Client: The target is U6 snRNA-associated Sm-like protein LSm5: MAATVPPNSSQLLPLELVDKCIGSRIHIVMKSDKEIVGTLLGFDDFVNMVLEDVTEFEITPEGRRITKLDQILLNGNNITMLVPGGEGPEV

The starting nanobody, numbered sequentially along its chain, is: QLQLVESGGGLVQAGGSMRLSCAASGSIDNNIMGWHRQAPGKQRELVAAIYDKFTLYDDSVKGRFTISRDNTKNTVYLQMNSLKVEDTAVYYCARGGRVSDDGARYWGQGTQVTVSS

Predicted complex (target, then binder):
């Protein structure tokens, strides 16, 4: 199930949905041109999230950029959409 | 079961400094810890969050506030400098959920910060 989080309110995304993703792969669409896939280790009531085994996808004028990261802390205010179990954009 | 107790709030002059503390009754090592605030008649908003070496700040407090933690004391701090009247609020400590706790999340009772002109 995909969900959209408005820019100024992290509480619009049902926390029950995020709870179901804890410990699993999750695909995150950011307000920027970035998408992120990783394993959800934890989150708070404002949908700030810690992910591990992260793959970041960015579309640039030069093409798709892929970056691997061990862990990140995401600001929930920067998230547009969450997709449980996603592998990211067509890879 | 986990308890979070905030302290350090009070009355302070604009331009002044204050440090808030949040003591946890158990481990906070592997959780997002955060400070949030709620002014009268407004929604609760994120002030700062920390996980390991990573930090987040609301734009309104960047450069003025610093979140830190001491895992050996299970305590999180918020150093607030250059305080403004608009920083007046009840400040809450929060612990985010993680896999090992089945996602359980906790809030403290809050501490009042009042900034006078």

Consultant: All structures and binding outcomes here are computed estimates, with no measurement behind them.

Client: If we introduce Tyr51Phe + Phe54Ala, should we expect the binder to improve?

Consultant: No, expect no meaningful difference, so the starting design remains our reference. The pose shifts, and in CDR2, residue 51 trades target Leu73 for Gln71, while the smaller Ala54 keeps target Gln71 and Leu73 and adds Ile72.

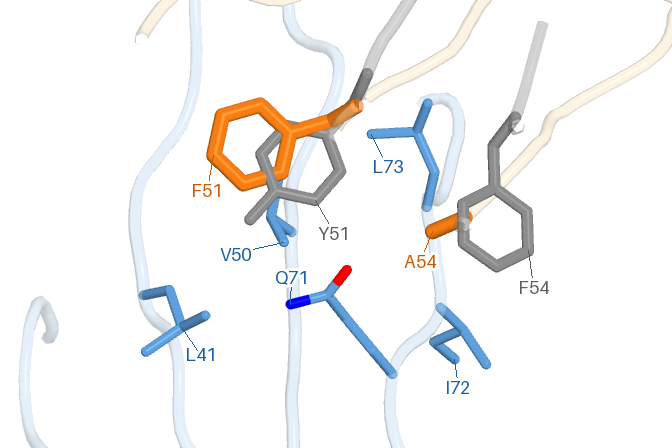
Tyr51Phe + Phe54Ala near target Val50, Gln71 and Leu73, with old side chains gray, new ones orange and target residues blue. Throughout, dashed lines are the polar contacts of just the one model drawn; the text goes by what most predictions agree on, which may be fewer bonds.

Client: Is Gly96Thr + Arg98Glu + Val99Tyr bad news for binding?

Consultant: Yes, the prediction is far worse, with no reliable pose. In the reference, these CDR3 positions touch the target mainly through Val99, which rests on target Ile22 and Leu41 and hydrogen-bonds to the latter's backbone.

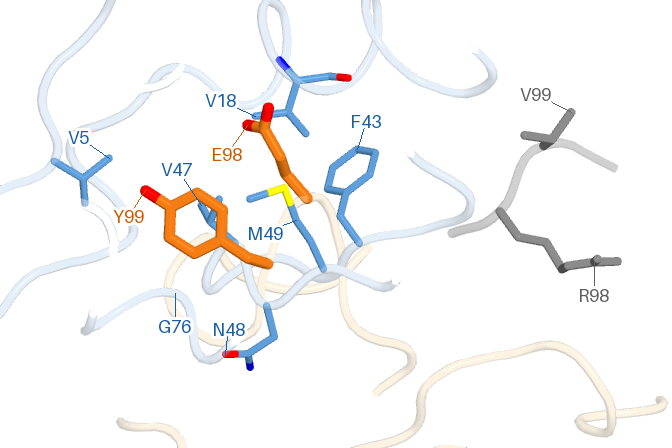
Val99Tyr + Arg98Glu overlaid on the reference pose, near target Phe43 and Asn48.

Client: What does Arg98Trp do to binding?

Consultant: Decline, predicted to be large. Arg98 only brushes target Ile22, Leu41 and Gly42, so its contacts don't explain why the variant lacks a dependable pose.

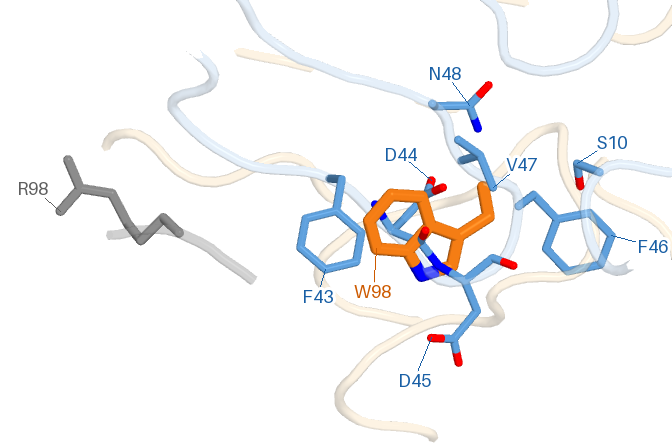
Arg98Trp overlaid on the reference pose, near target Phe43, Asp44 and Asp45.

Client: Does Phe54Ala + Val99Ile + Arg105Thr improve or worsen binding?

Consultant: It improves predicted binding and becomes the reference. In CDR3, Arg105's salt bridges to target Asp19 and Asp45 give way to a threonine that hydrogen-bonds to Asp45 and lies against target Phe46. The pose shifts, leaving Ala54 on target Ile72 and Ile99 grazing target Phe43. No single change can take the credit.

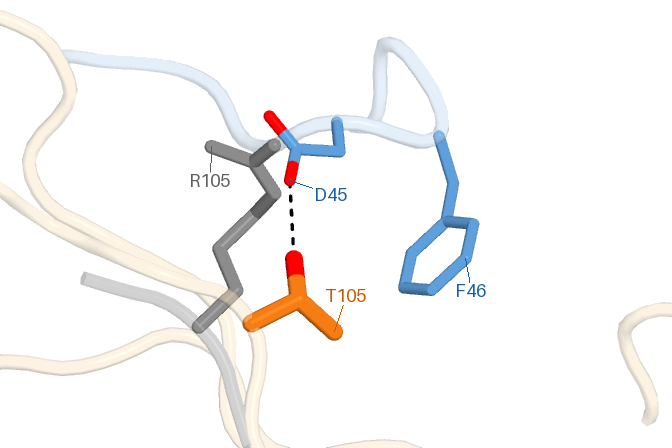
Arg105Thr beside target Asp45 and Phe46, with the old binder overlaid on the new pose.

Client: Should we expect an improvement from Ser100Arg?

Consultant: No, expect a decline. Ser100 in CDR3 has no steady contact, and arginine merely skims target Ile22, Gly23, Leu41 and Gly42. Binder Ile99 gains target Leu41, so the contacts leave the loss unexplained.

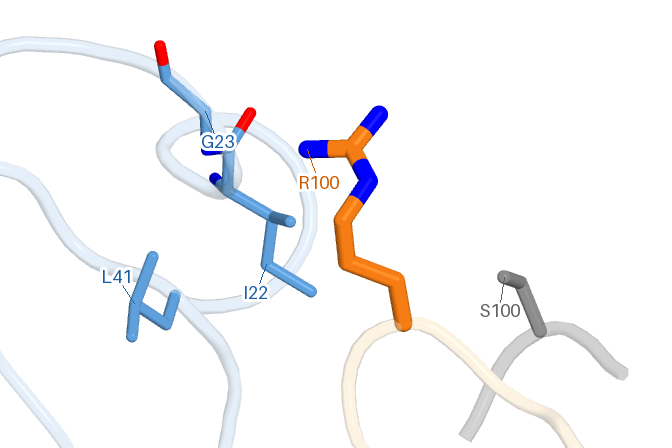
Ser100Arg near target Ile22, Gly23 and Leu41, with the old binder overlaid on the new pose.

Client: Is Leu56Tyr bad news?

Consultant: Neither good nor bad, by the prediction, so the reference stands. Leu56 in CDR2 lies along target Leu73, Leu74 and Asn75. Tyrosine loses Leu74 while binder Tyr51 picks up target Leu41, perhaps an even trade.

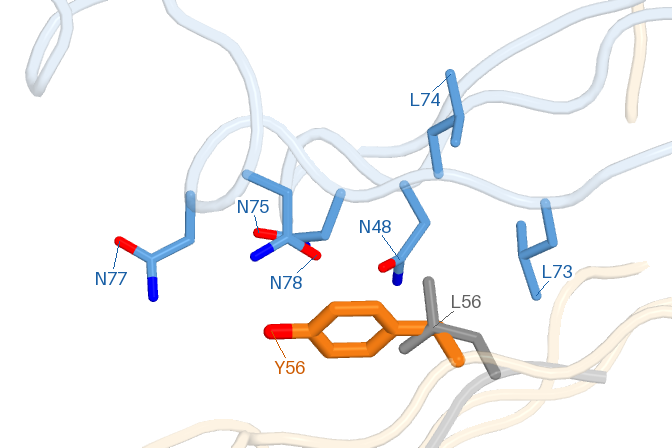
Leu56Tyr beside target Leu73, Leu74 and Asn75.

Client: Give me a verdict on Ile32Ser + Ile99Glu.

Consultant: Decline, and the model makes it steep, finding no credible pose. Ile32 in CDR1 sits against target Phe43, Asp44, Asn48, Val50 and Leu73. Serine probably covers that partly greasy patch poorly, and Glu99 may be repelled by the target's aspartates.

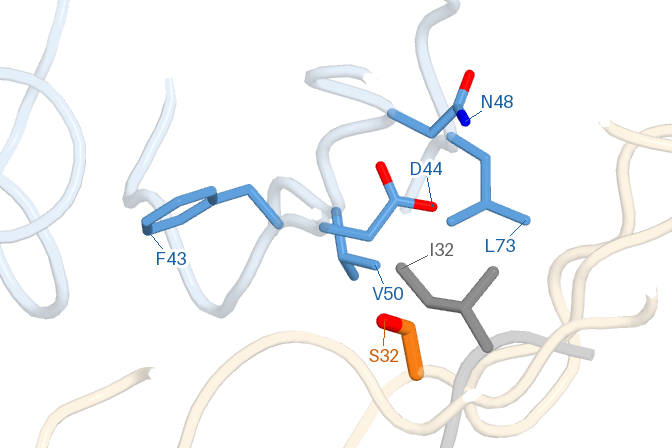
Ile32Ser among target Phe43, Asn48 and Val50.

Client: Does Asn31Tyr + Ala54Gly + Ile99Val help or hurt?

Consultant: It hurts badly in the prediction, leaving the pose uncertain. Asn31 in CDR1 has no steady contact, and Ile99 very little. Glycine removes the methyl group from a residue touching target Ile72 and may loosen CDR2, but its effect isn't isolated.

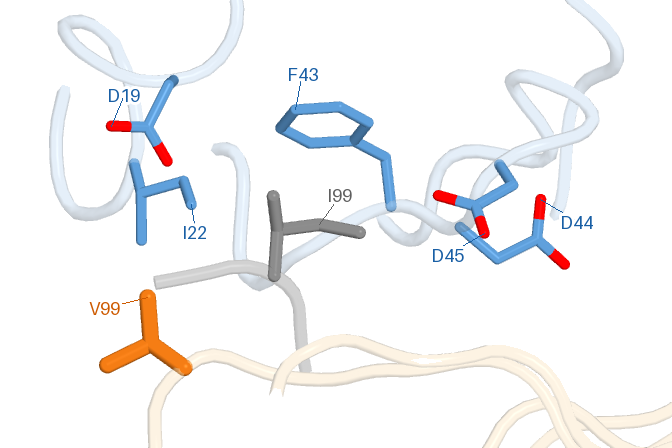
Ile99Val overlaid on the reference pose, near target Ile22 and Phe43.

Client: Would Ile32Arg + Ala49Lys + Ile99Met improve the binder?

Consultant: No, expect a large decline, with no trustworthy pose. Ala49 in CDR2 just reaches target Asn48 and Leu73, which binder Ile32 also touches. Two long, positive side chains may crowd that spot.

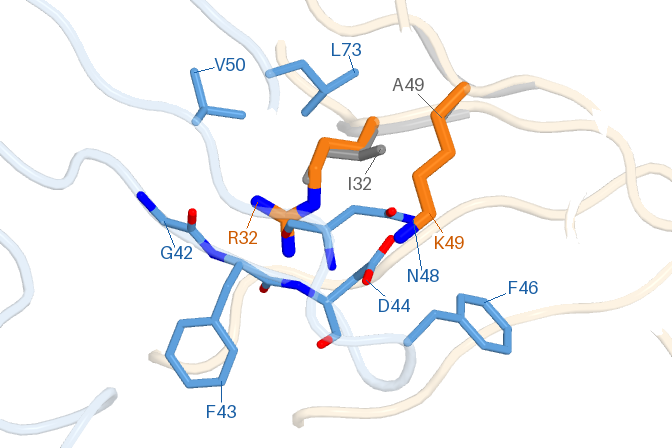
Ile32Arg + Ala49Lys overlaid on the reference pose, near target Asn48, Val50 and Leu73.

Client: Is Leu56Val + Gly97Pro + Ile99Arg bad news?

Consultant: Yes, predicted binding is much worse. The shorter Val56 keeps only target Leu73, and binder Ala94 loses target Phe46. Pro97, like glycine, grazes target Phe43 and Asp44, and Arg99's new contact with target Ile22 apparently doesn't compensate.

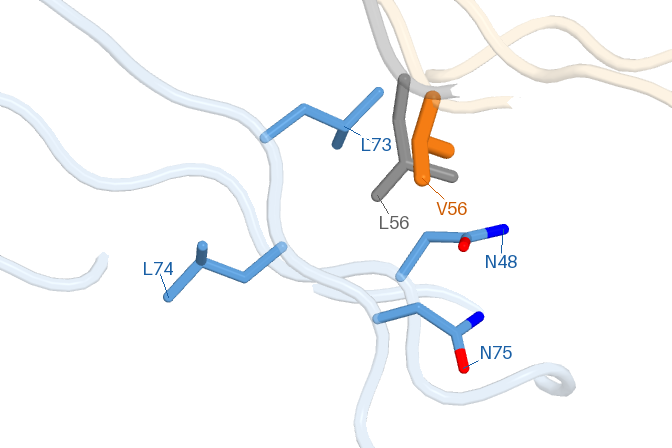
Leu56Val beside target Leu73, Leu74 and Asn75.

Client: Sum up Ile32Val + Tyr51Arg.

Consultant: Decline, computed to be severe, with no settled pose. Valine trims the well-connected Ile32, while arginine puts a charge where Tyr51 meets target Val50 and Gln71. Either could be responsible.

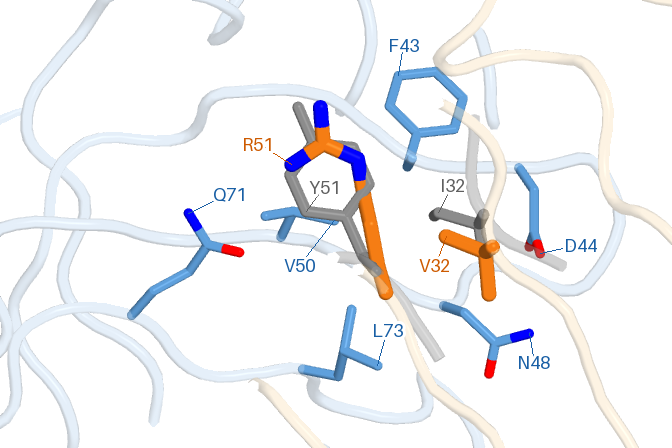
Ile32Val + Tyr51Arg near target Phe43, Val50 and Gln71.

Client: Can you tell me whether Asn30Gly + Leu56Asn improves or worsens binding?

Consultant: It improves modelled binding and becomes the reference. Asn56 gives up leucine's packing against target Leu74 and Asn75 but keeps Leu73 and hydrogen-bonds to its backbone, a plausible role for an amide beside a strand. Binder Tyr51 and Ile99 both gain target Leu41. Position 30 in CDR1 has no steady contact either way, though it could contribute indirectly.

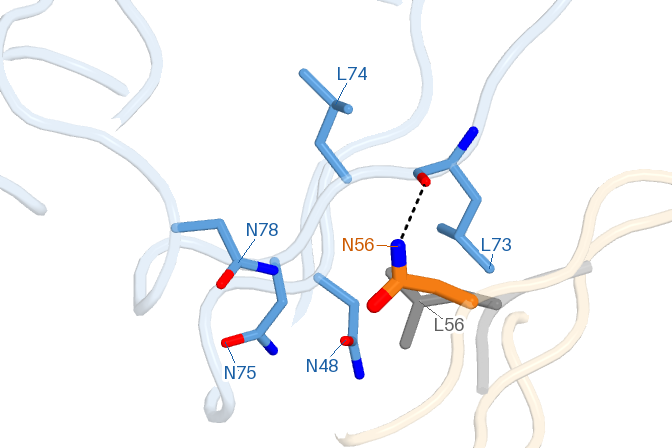
Leu56Asn beside target Leu73, Leu74 and Asn78.

Client: If we introduce Ile32Leu + Tyr51Ala + Arg98Asn, should we expect a gain?

Consultant: No, expect a sharp drop, and no convincing pose. Besides reshaping residue 32, this removes Tyr51's ring from target Leu41, Val50, Gln71 and Leu73, and the charge Arg98 now pairs with target Asp19.

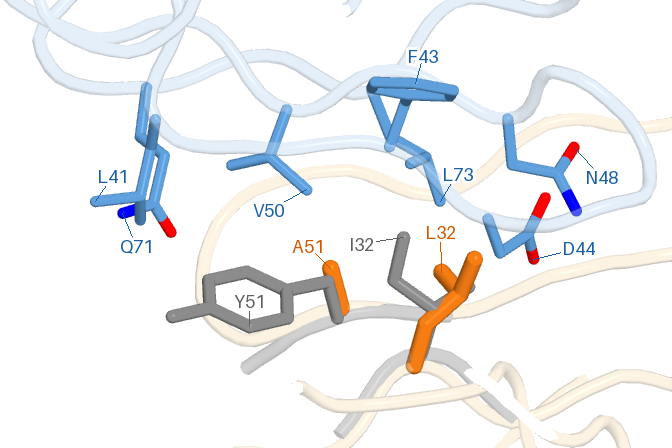
Ile32Leu + Tyr51Ala overlaid on the reference pose, near target Leu41, Val50 and Leu73.

Client: Is Asn56Ile bad news?

Consultant: Yes, very bad for predicted binding. Isoleucine touches more of the target, namely Asn48, Leu73, Leu74 and Asn75, but its side chain cannot hydrogen-bond. Binder Tyr51 and Ala94 also lose target Leu41 and Phe46, respectively. Since leucine and tyrosine are tolerated in earlier trials, branching close to the backbone may add to the cost.

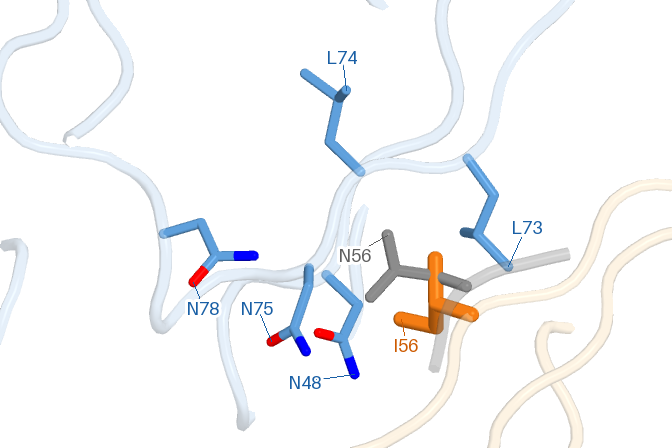
Asn56Ile beside target Asn48, Leu73 and Asn75.

Client: Describe the consequence of Thr105Trp.

Consultant: Decline, expected to be large. Tryptophan still hydrogen-bonds to target Asp45 but loses threonine's contact with target Phe46, and binder Ile99 comes off target Leu41. The ring may be too bulky for this pose.

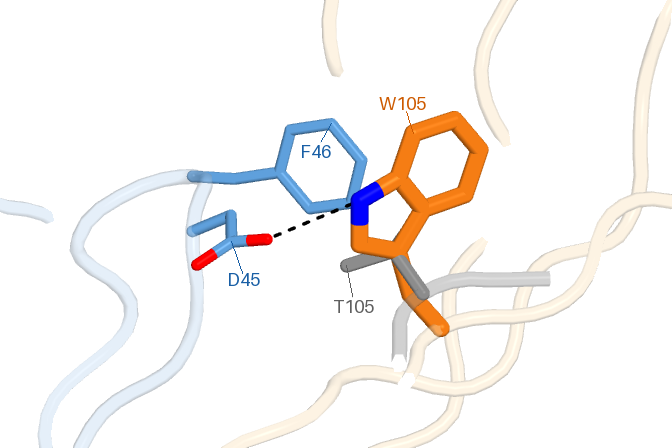
Thr105Trp beside target Asp45 and Phe46.

Client: Does Gly97Pro + Ile99Tyr improve or worsen binding?

Consultant: It greatly worsens the prediction. Residue 99 leaves target Leu41, Gly42 and Val50 for Phe43, and binder Tyr51 and Ala94 again lose target Leu41 and Phe46. Pro97 makes only glancing contact and may constrain CDR3, though it isn't tried alone.

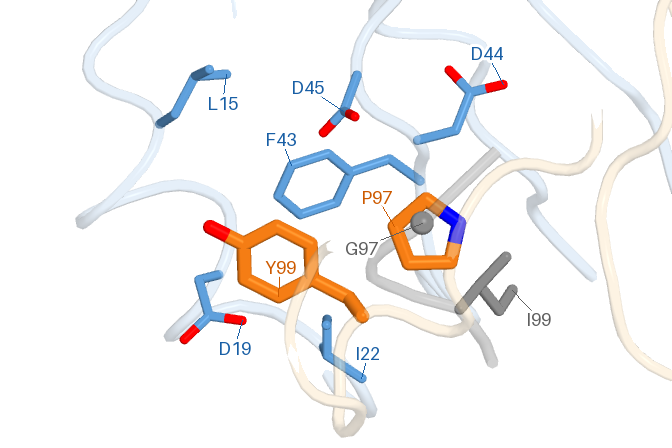
Gly97Pro + Ile99Tyr near target Phe43, Asp44 and Asp45, with the old binder overlaid on the new pose.

Client: Should Ile32Phe + Tyr51Asn improve the binder?

Consultant: No, expect a heavy loss, with no clear pose. Phenylalanine may overfill Ile32's place against target Phe43, Asp44, Asn48 and Val50, while asparagine lacks Tyr51's broad packing surface.

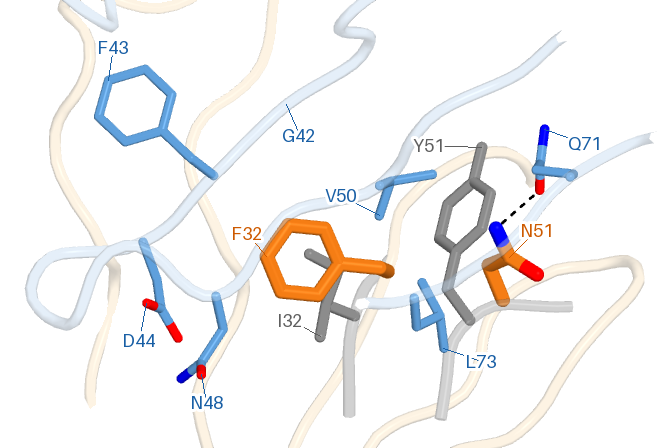
Ile32Phe + Tyr51Asn near target Phe43, Val50 and Gln71.

Client: Is Ile32Asn alone bad news?

Consultant: Yes, it is predicted to be far worse, and the binder can't be placed reliably. This isolates position 32 and suggests that the patch around target Phe43 and Val50 needs a nonpolar partner, even over a polar one of similar size.

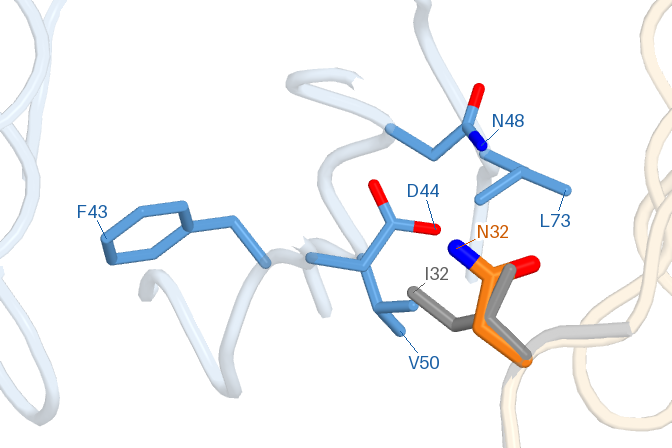
Ile32Asn overlaid on the reference pose, near target Phe43, Asn48 and Val50.

Client: What is your a verdict on Ile99Phe?

Consultant: Improvement, as predicted, so it becomes the reference. Phenylalanine keeps target Leu41, Gly42 and Val50, adds Phe43 and Asp44, and forms a backbone-to-backbone hydrogen bond with Phe43. Binder Gly97 gains a similar bond to target Asp45, and Asn56 reaches target Leu74. The ring probably seats CDR3 more snugly along the target's strand.

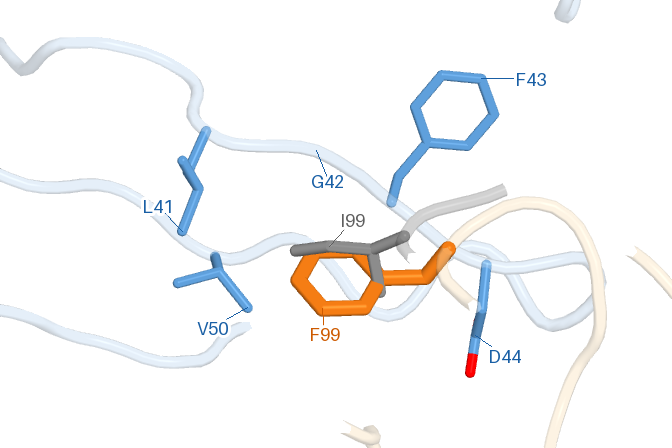
Ile99Phe against target Leu41, Gly42, Phe43, Asp44 and Val50.

Client: Which design is best overall?

Consultant: The one carrying Asn30Gly + Phe54Ala + Leu56Asn + Val99Phe + Arg105Thr relative to the start. Its predicted binding is far better, and its interface is modelled with confidence: QLQLVESGGGLVQAGGSMRLSCAASGSIDGNIMGWHRQAPGKQRELVAAIYDKATNYDDSVKGRFTISRDNTKNTVYLQMNSLKVEDTAVYYCARGGRFSDDGATYWGQGTQVTVSS

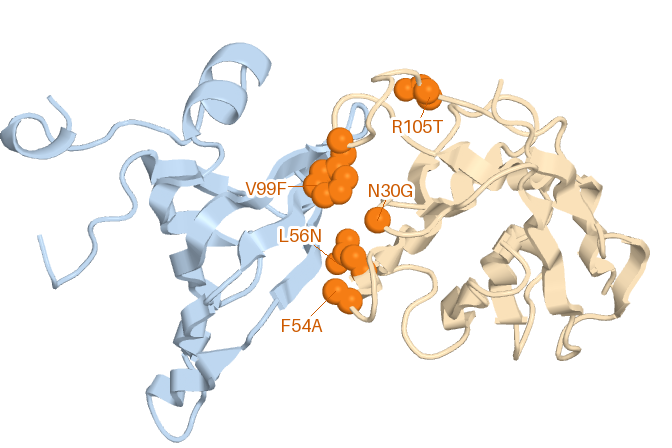
The final complex, with the target pale blue, the binder pale orange and side chains that differ from the start as orange spheres.

Client: What does this target want from a binder?

Consultant: The predictions favor nonpolar cover for its strands: Ile32 against target Asp44, Asn48 and Val50, an aromatic residue at 51 over target Leu41, Val50, Gln71 and Leu73, and Phe99 along target Leu41 to Asp44.

Around that core they favor compact side chains, although these arrive in combined changes. Ala54 rests on target Ile72 and Leu73, Asn56 ends up hydrogen-bonded to target Asn78, and Thr105 bonds to target Asp45. That aspartate also engages the binder's Gly97 backbone and Arg98 charge, while binder His36, Ala94, Thr105 and Trp107 surround target Phe46.

Single changes argue against the binder having asparagine at 32, isoleucine at 56, tryptophan at 98 or 105, or arginine at 100. Proline at 97, charge at 99, nonaromatic residues at 51 and other replacements at 32 are also suspect, but only on the evidence of combinations.